Scientist: The target is Cytidyltransferase-like domain-containing protein, with this sequence: MADAKKSRKRKRVGITAGAFDLCHAGHFLMFDEARRACDYLIVCLQEDPSRDRPEKNKPVMTLAERMIILRGIKYIDEIVPYKTERDLYNILRTRKPDIRIIGADWRGKLFTGHDLPIKMHYNSRSHNYSSSALRERVWKEENAKRTKSKKSRRSK

The starting minibinder is: MTDEEFNQAMAEIIRRAYAGAGPGDIDELIREAREDAEILKDMPEFERLMDIQIDNLREYREELEAEEAAQ

This is the structural model for those sequences.
């Protein structure tokens, strides 16, 4: 009887959010730590962080491509794509997760939902993300194409 | 998602994302992916995903070498 009640214990729901572009070990280490902090992990997948924060890179991978990669990760129980930081705020208010998981580099900074009464877990597994010169060049070239595309569309 | 579906998706992503790369650029990516696989050796599910990525990078490198030789 005690074991049956134990097995019916409400799952601790965690949420983490990000663009998760060009996945590497840093992303996987973060998901592993997040899944250890909860029983059910929701990943909110940001379509394009540059929409709300112009200084951020537009993702190289399409939303669909990132969905495919994330679905291959057994630690993730649910994927919720979103467009704007307001959309994420509404997801947090509606889903009311037991814990919000965010990178330790956000400690003390303004992030979406910082004012909500949600317990925080700051991911502390920081392995230096190897960001090759090629990956940074690809991101810079993608941003440059976006700027040139805006100018060329004006001509017709 | 099966390993075959993941493998095919990875192949397409690599060729699109690194379309401007040369073989030396891909060698750097392979080196980084091998470092990632070593970091992930205690998590074989993720190590396996890195191995799939490494295999696809090697195939793309061979294609880029063939393209350079044909020029």

All structures and binding outcomes here are computed predictions, with no experiment behind them.

What happens with the binder's Asp36 to Tyr?

Colleague: It is predicted to diminish binding. Asp36, in the second helix, rests against the target's Ala25 and hydrogen-bonds to its backbone. With Tyr there is no reliable bound arrangement, perhaps because the ring is too bulky for this close approach. Asp36 stays.

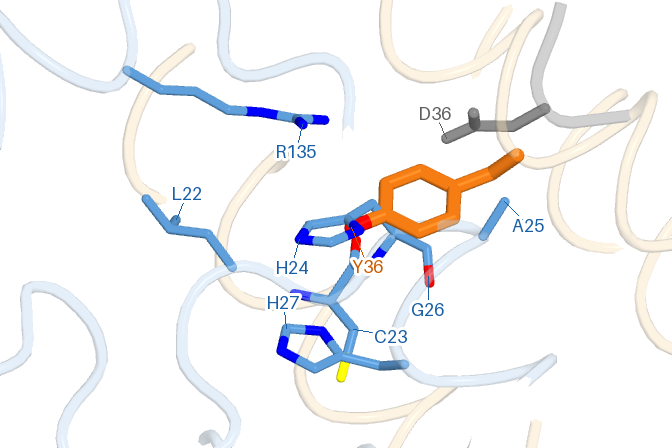
Asp36 to Tyr, overlaid on the earlier pose near the target's His24, Ala25 and Gly26, with the old side chain gray, the new one orange and target residues blue. Each close-up shows one of several predicted models, with close polar atoms joined by dashes; only those that persist from model to model count as bonds in the text.

Scientist: And Tyr18 to Val, in the first helix?

Colleague: Predicted binding gets a boost, making this the current lead. Tyr18 lies against the target's Leu134 and Val138, whereas Val only grazes Trp139. The binder shifts, bringing its Phe6 onto the target's Ile68 and Gly72, and its Met10 onto Ile69. Losing the ring may let this helix settle better.

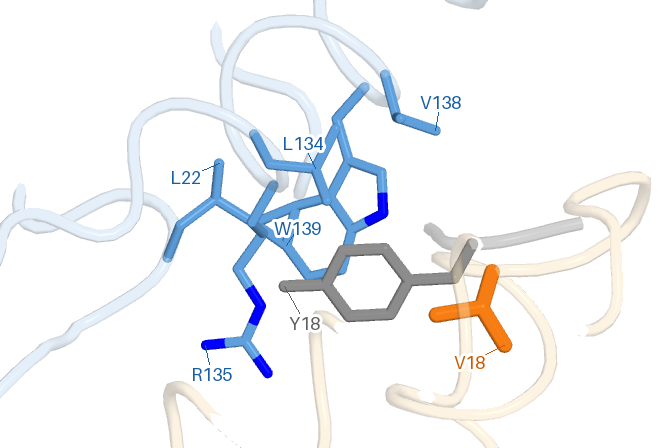
Tyr18 to Val beside the target's Leu134, Val138 and Trp139.

Scientist: What about Met43 to Asp, in the loop after the second helix?

Colleague: That replacement is expected to diminish binding. Met43 contacts the target's Leu29 and Asp32, and the variant cannot be placed with confidence. A carboxylate probably sits poorly between a greasy side chain and another acid. Met43 remains.

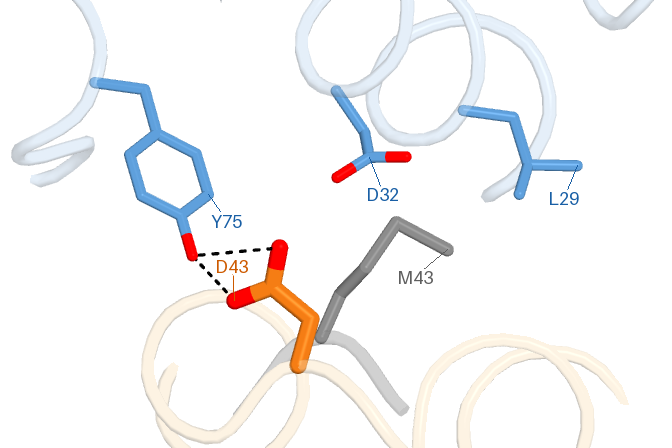
Met43 to Asp near the target's Leu29, Asp32 and Tyr75.

Scientist: Suppose the first helix takes both Met10 to Asp and Arg16 to Tyr.

Colleague: Together they are predicted to diminish binding sharply. Met10 covers the target's Ile69, while Arg16 forms a salt bridge with Glu65 and a hydrogen bond to the Val60 backbone. No dependable pose emerges for the variant. Either lost nonpolar cover or lost charge pairing could be responsible, and neither replacement is kept.

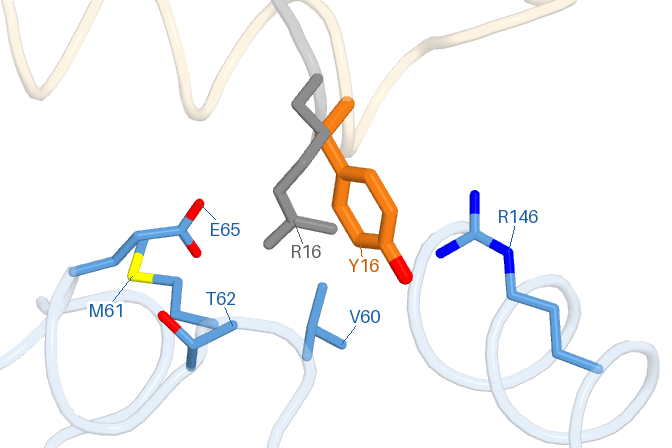
Arg16 to Tyr, overlaid on the earlier pose near the target's Val60, Glu65 and Arg146.

Scientist: How does Asp25 to Glu fare, in the second helix?

Colleague: It boosts predicted binding and joins the current lead. Asp25 touches the target's Val138, while the longer Glu lies near Glu141, a like charge. Elsewhere, the binder's Glu32 gains contact with the target's Ser131, and its Arg16 moves clear of Arg146. Those changes may help, but the local contacts don't explain the gain.

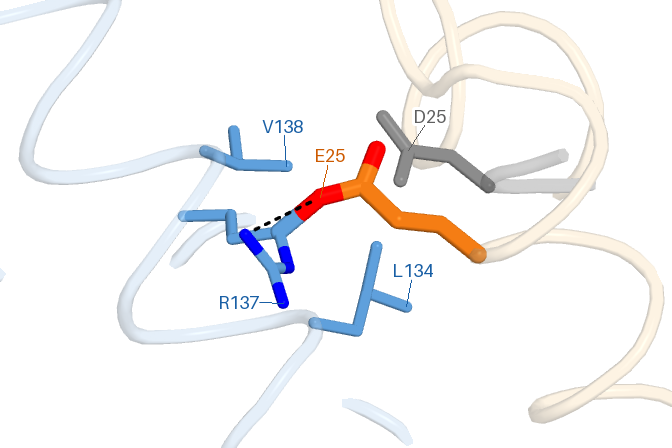
Asp25 to Glu alongside the target's Leu134, Arg137 and Val138.

Scientist: And Glu28 to Asn, on the same helix?

Colleague: The prediction is diminished binding, so Glu28 stays. Neither side chain has a lasting contact with the target. The binder's Glu32 loses its touch on the target's Ser131, but the cause is unclear.

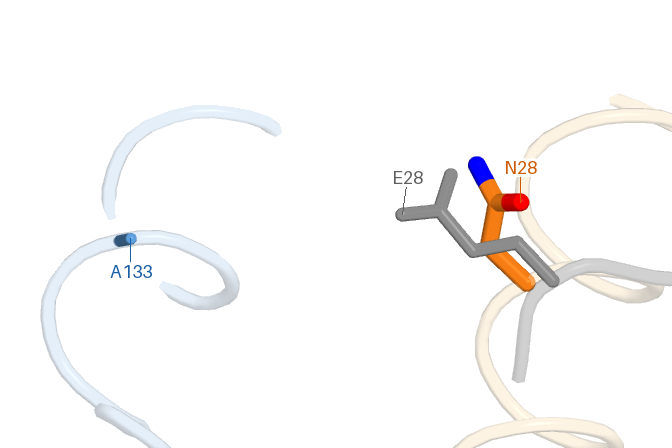
Glu28 to Asn with the target's Ala133.

Scientist: What does Ile13 to Glu do?

Colleague: It is predicted to diminish binding greatly. From the first helix, Ile13 nestles among the target's Met61, Glu65, Ile68 and Ile69. Glu leaves the binder without a credible placement, probably because it brings a negative charge into a largely hydrophobic patch beside Glu65. Ile13 is retained.

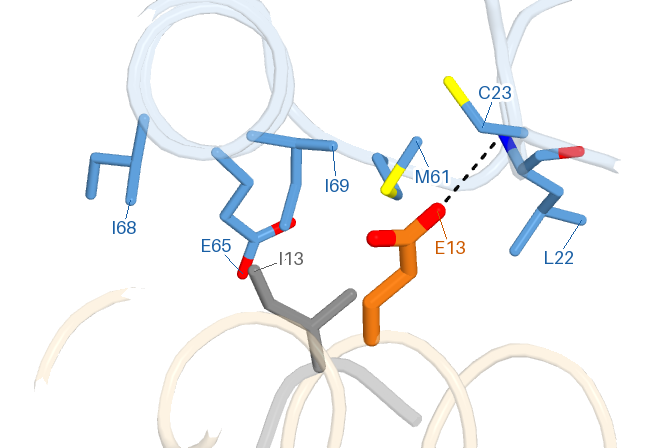
Ile13 to Glu among the target's Met61, Glu65, Ile68 and Ile69.

Scientist: How about Leu49 to Tyr, in the third helix?

Colleague: This step is predicted to boost binding and becomes the current lead. Leu49 leans on the target's Phe28. Tyr keeps that contact, reaches Cys23, and hydrogen-bonds to both the Cys23 backbone and Arg135. A ring tipped with a hydroxyl seems to suit this mixed surface, although the binder shifts and its Ile13 loses the target's Met61 and Ile69.

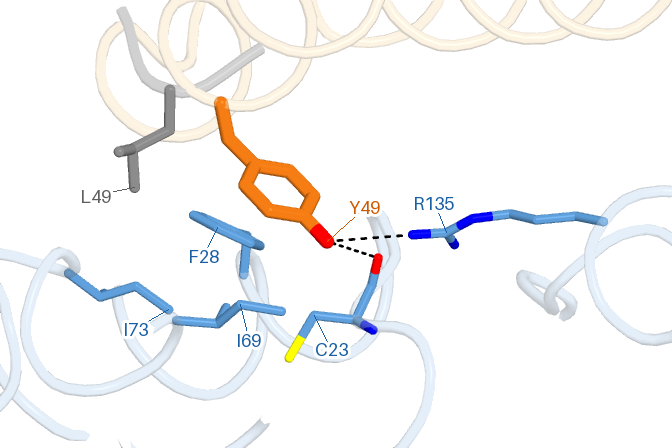
Leu49 to Tyr beside the target's Cys23, Phe28 and Arg135.

Scientist: And nearby, Phe46 to Met?

Colleague: Predicted binding is much diminished. Phe46 fits against the target's His24, Ala25 and Phe28. In a shifted pose, Met keeps Phe28 but trades the others for Ile73 and Tyr75. A flexible chain may support this region less well than a flat, rigid ring. Phe46 stays.

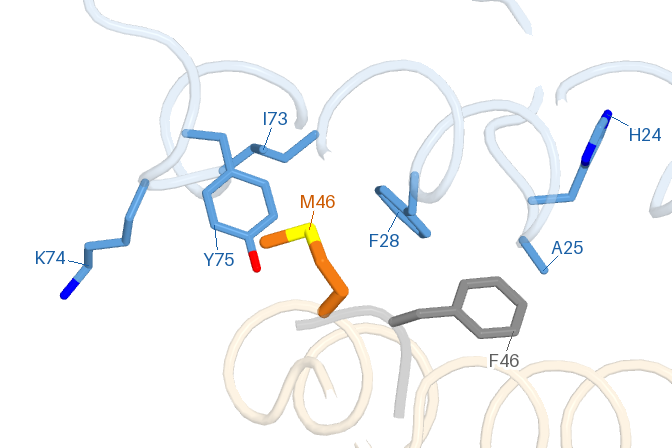
Phe46 to Met near the target's His24, Ala25, Phe28, Ile73 and Tyr75.

Scientist: What about Met43 to Asp again, now with Glu25 and Tyr49 present?

Colleague: Here it is expected to diminish binding severely. Met43 now spans the target's Phe28, Leu29, Asp32 and Tyr75. The pose moves, and Asp retains only a hydrogen bond to Tyr75, which apparently cannot make up for the lost nonpolar contact. The current lead is unchanged.

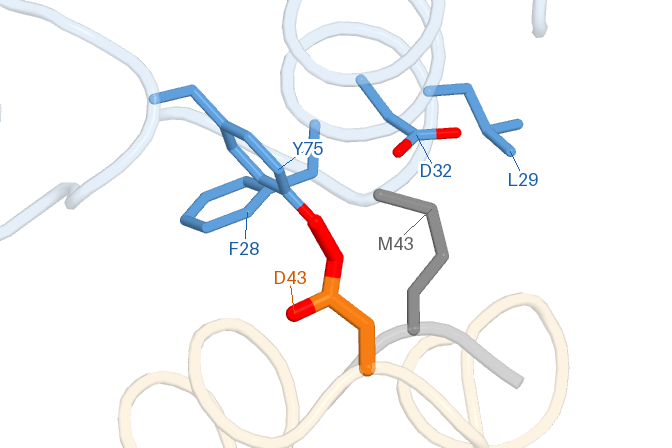
Met43 to Asp with the target's Phe28, Leu29, Asp32 and Tyr75.

Scientist: And pairing Leu40 to Tyr with Met43 to Asp, in the same loop?

Colleague: The pair also diminishes predicted binding by a wide margin and is dropped. Leu40 touches the target's Ala25 and Leu29, while Tyr40 meets Phe28 and Leu29. Asp43 again engages only Tyr75. Since Asp43 alone produces a large predicted loss, this says little about Tyr40.

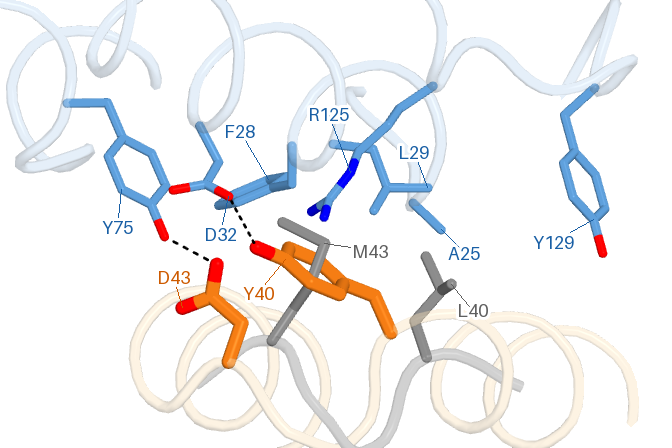
Leu40 to Tyr and Met43 to Asp near the target's Ala25, Phe28, Leu29 and Tyr75.

Scientist: What comes of Ala21 to Leu, in the loop after the first helix?

Colleague: Binding is predicted to diminish. Ala21 brushes the target's Val138, and Leu merely skims Arg137. The binder shifts, and its Ala17 leaves the target's Trp139. The added bulk seems to disturb the fit without finding a pocket, and Ala21 stays.

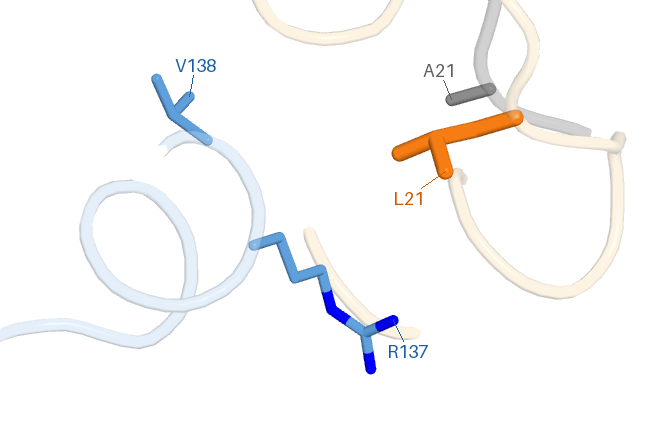
Ala21 to Leu next to the target's Arg137 and Val138.

Scientist: And Glu25 to Tyr?

Colleague: That is predicted to diminish binding heavily. In the current lead, Glu25 touches the target's Leu134 and forms a salt bridge with Arg137. In a changed pose, Tyr lies against Arg137 but cannot pair with its charge, a plausible reason for the loss. Glu25 is kept.

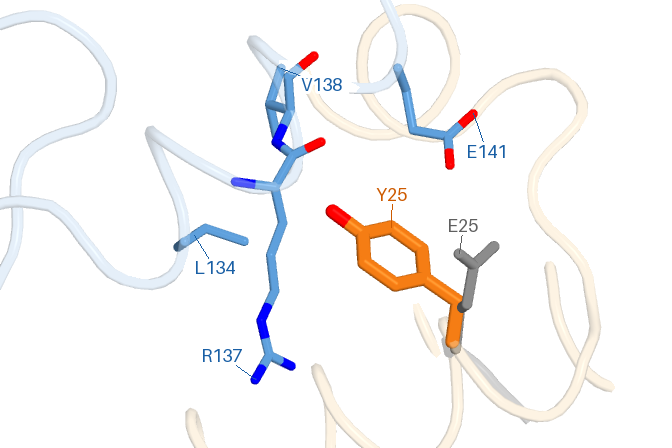
Glu25 to Tyr beside the target's Leu134 and Arg137.

Scientist: What if the binder's Leu29 to Ile comes with Leu40 to Tyr?

Colleague: The combination is predicted to boost binding, and both enter the current lead. In the second helix, Leu29 contacts the target's Leu134, Arg135 and Val138, whereas Ile sits against Ala133 and Leu134. Tyr40 keeps the target's Ala25 and Leu29 and extends to Tyr129. As the pose adjusts, the binder's Ile13 regains the target's Ile69, and its Ala17 backbone hydrogen-bonds to Arg137. The ring's longer reach may help, but neither replacement can take the credit alone.

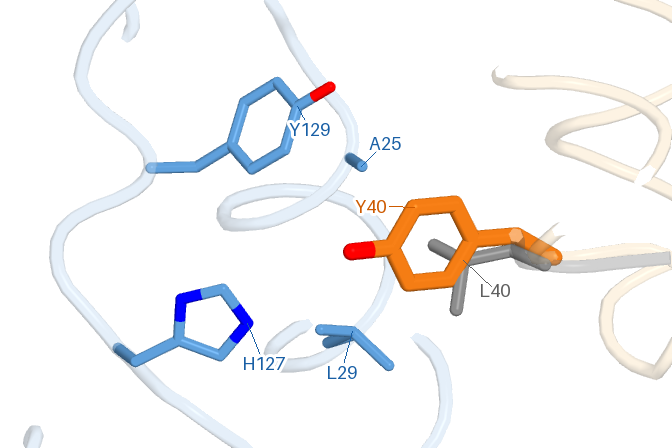
Leu40 to Tyr near the target's Ala25, Leu29 and Tyr129.

Scientist: How does Val18 to Phe turn out?

Colleague: It diminishes predicted binding, so Val18 remains. Val is only in light contact with the target's Leu134 and Arg137. Phe presses against both, yet the binder's Met1 loses the target's Arg71, and its Asp3 loses a salt bridge with Lys74. As with Tyr18, a large ring here may compromise the seating of the first helix.

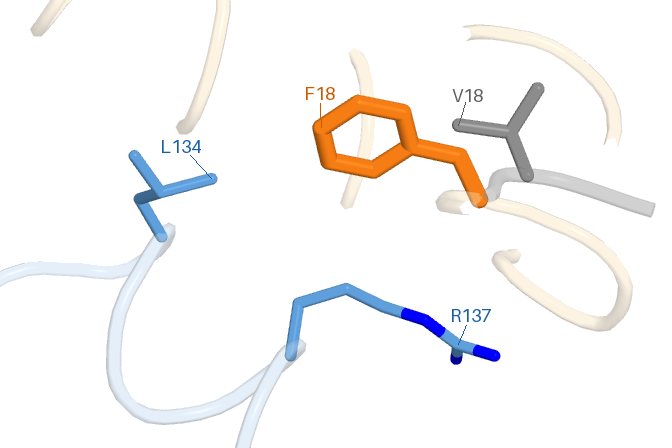
Val18 to Phe against the target's Leu134 and Arg137.

Scientist: And Ala9 to Ser, in the first helix?

Colleague: Predicted binding is essentially unchanged. Both small side chains just graze the target's Ile68, so the hydroxyl seems to add little. Ala9 stays.

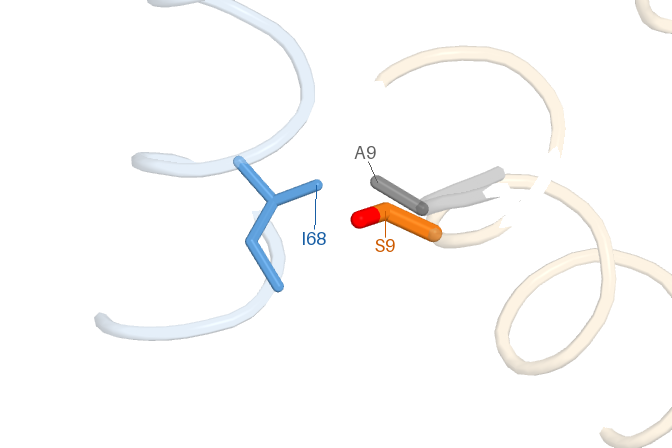
Ala9 to Ser near the target's Ile68.

Scientist: Which design comes out best overall?

Colleague: The one carrying Tyr18 to Val, Asp25 to Glu, Leu29 to Ile, Leu40 to Tyr and Leu49 to Tyr. Its interface is confidently modelled, and its predicted binding is far better than the starting design's. Its sequence is: MTDEEFNQAMAEIIRRAVAGAGPGEIDEIIREAREDAEIYKDMPEFERYMDIQIDNLREYREELEAEEAAQ

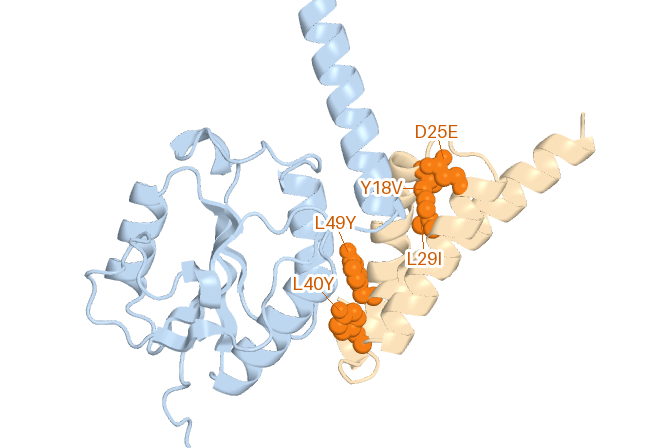
The whole final complex, with the target pale blue, the binder pale orange and the side chains that differ from the start as orange spheres.

Scientist: So what does this target want from a binder?

Colleague: The predictions favor hydrophobic cover over two regions. The target's Ile68 and Ile69 are met by the binder's Phe6, Met10 and Ile13, with the clearest evidence for Ile13. The surface around the target's Ala25, Phe28 and Leu29 favors nonpolar Met43, aromatic Phe46, and Tyr49, whose hydroxyl can reach the Cys23 backbone. The binder's Tyr40 and Ile29 are supported only as a pair.

Around those regions, the predictions favor an acid at binder position 25, preferably Glu, facing the target's Arg137. The binder's Arg16 pairs with the target's Glu65, though its contribution is not isolated. Small side chains suit binder positions 18 and 21, and Glu28 fares better than Asn for unclear reasons. The predictions argue against acids at binder positions 13 and 43, Met at 46, Leu at 21, and large rings at 18, 25 and 36.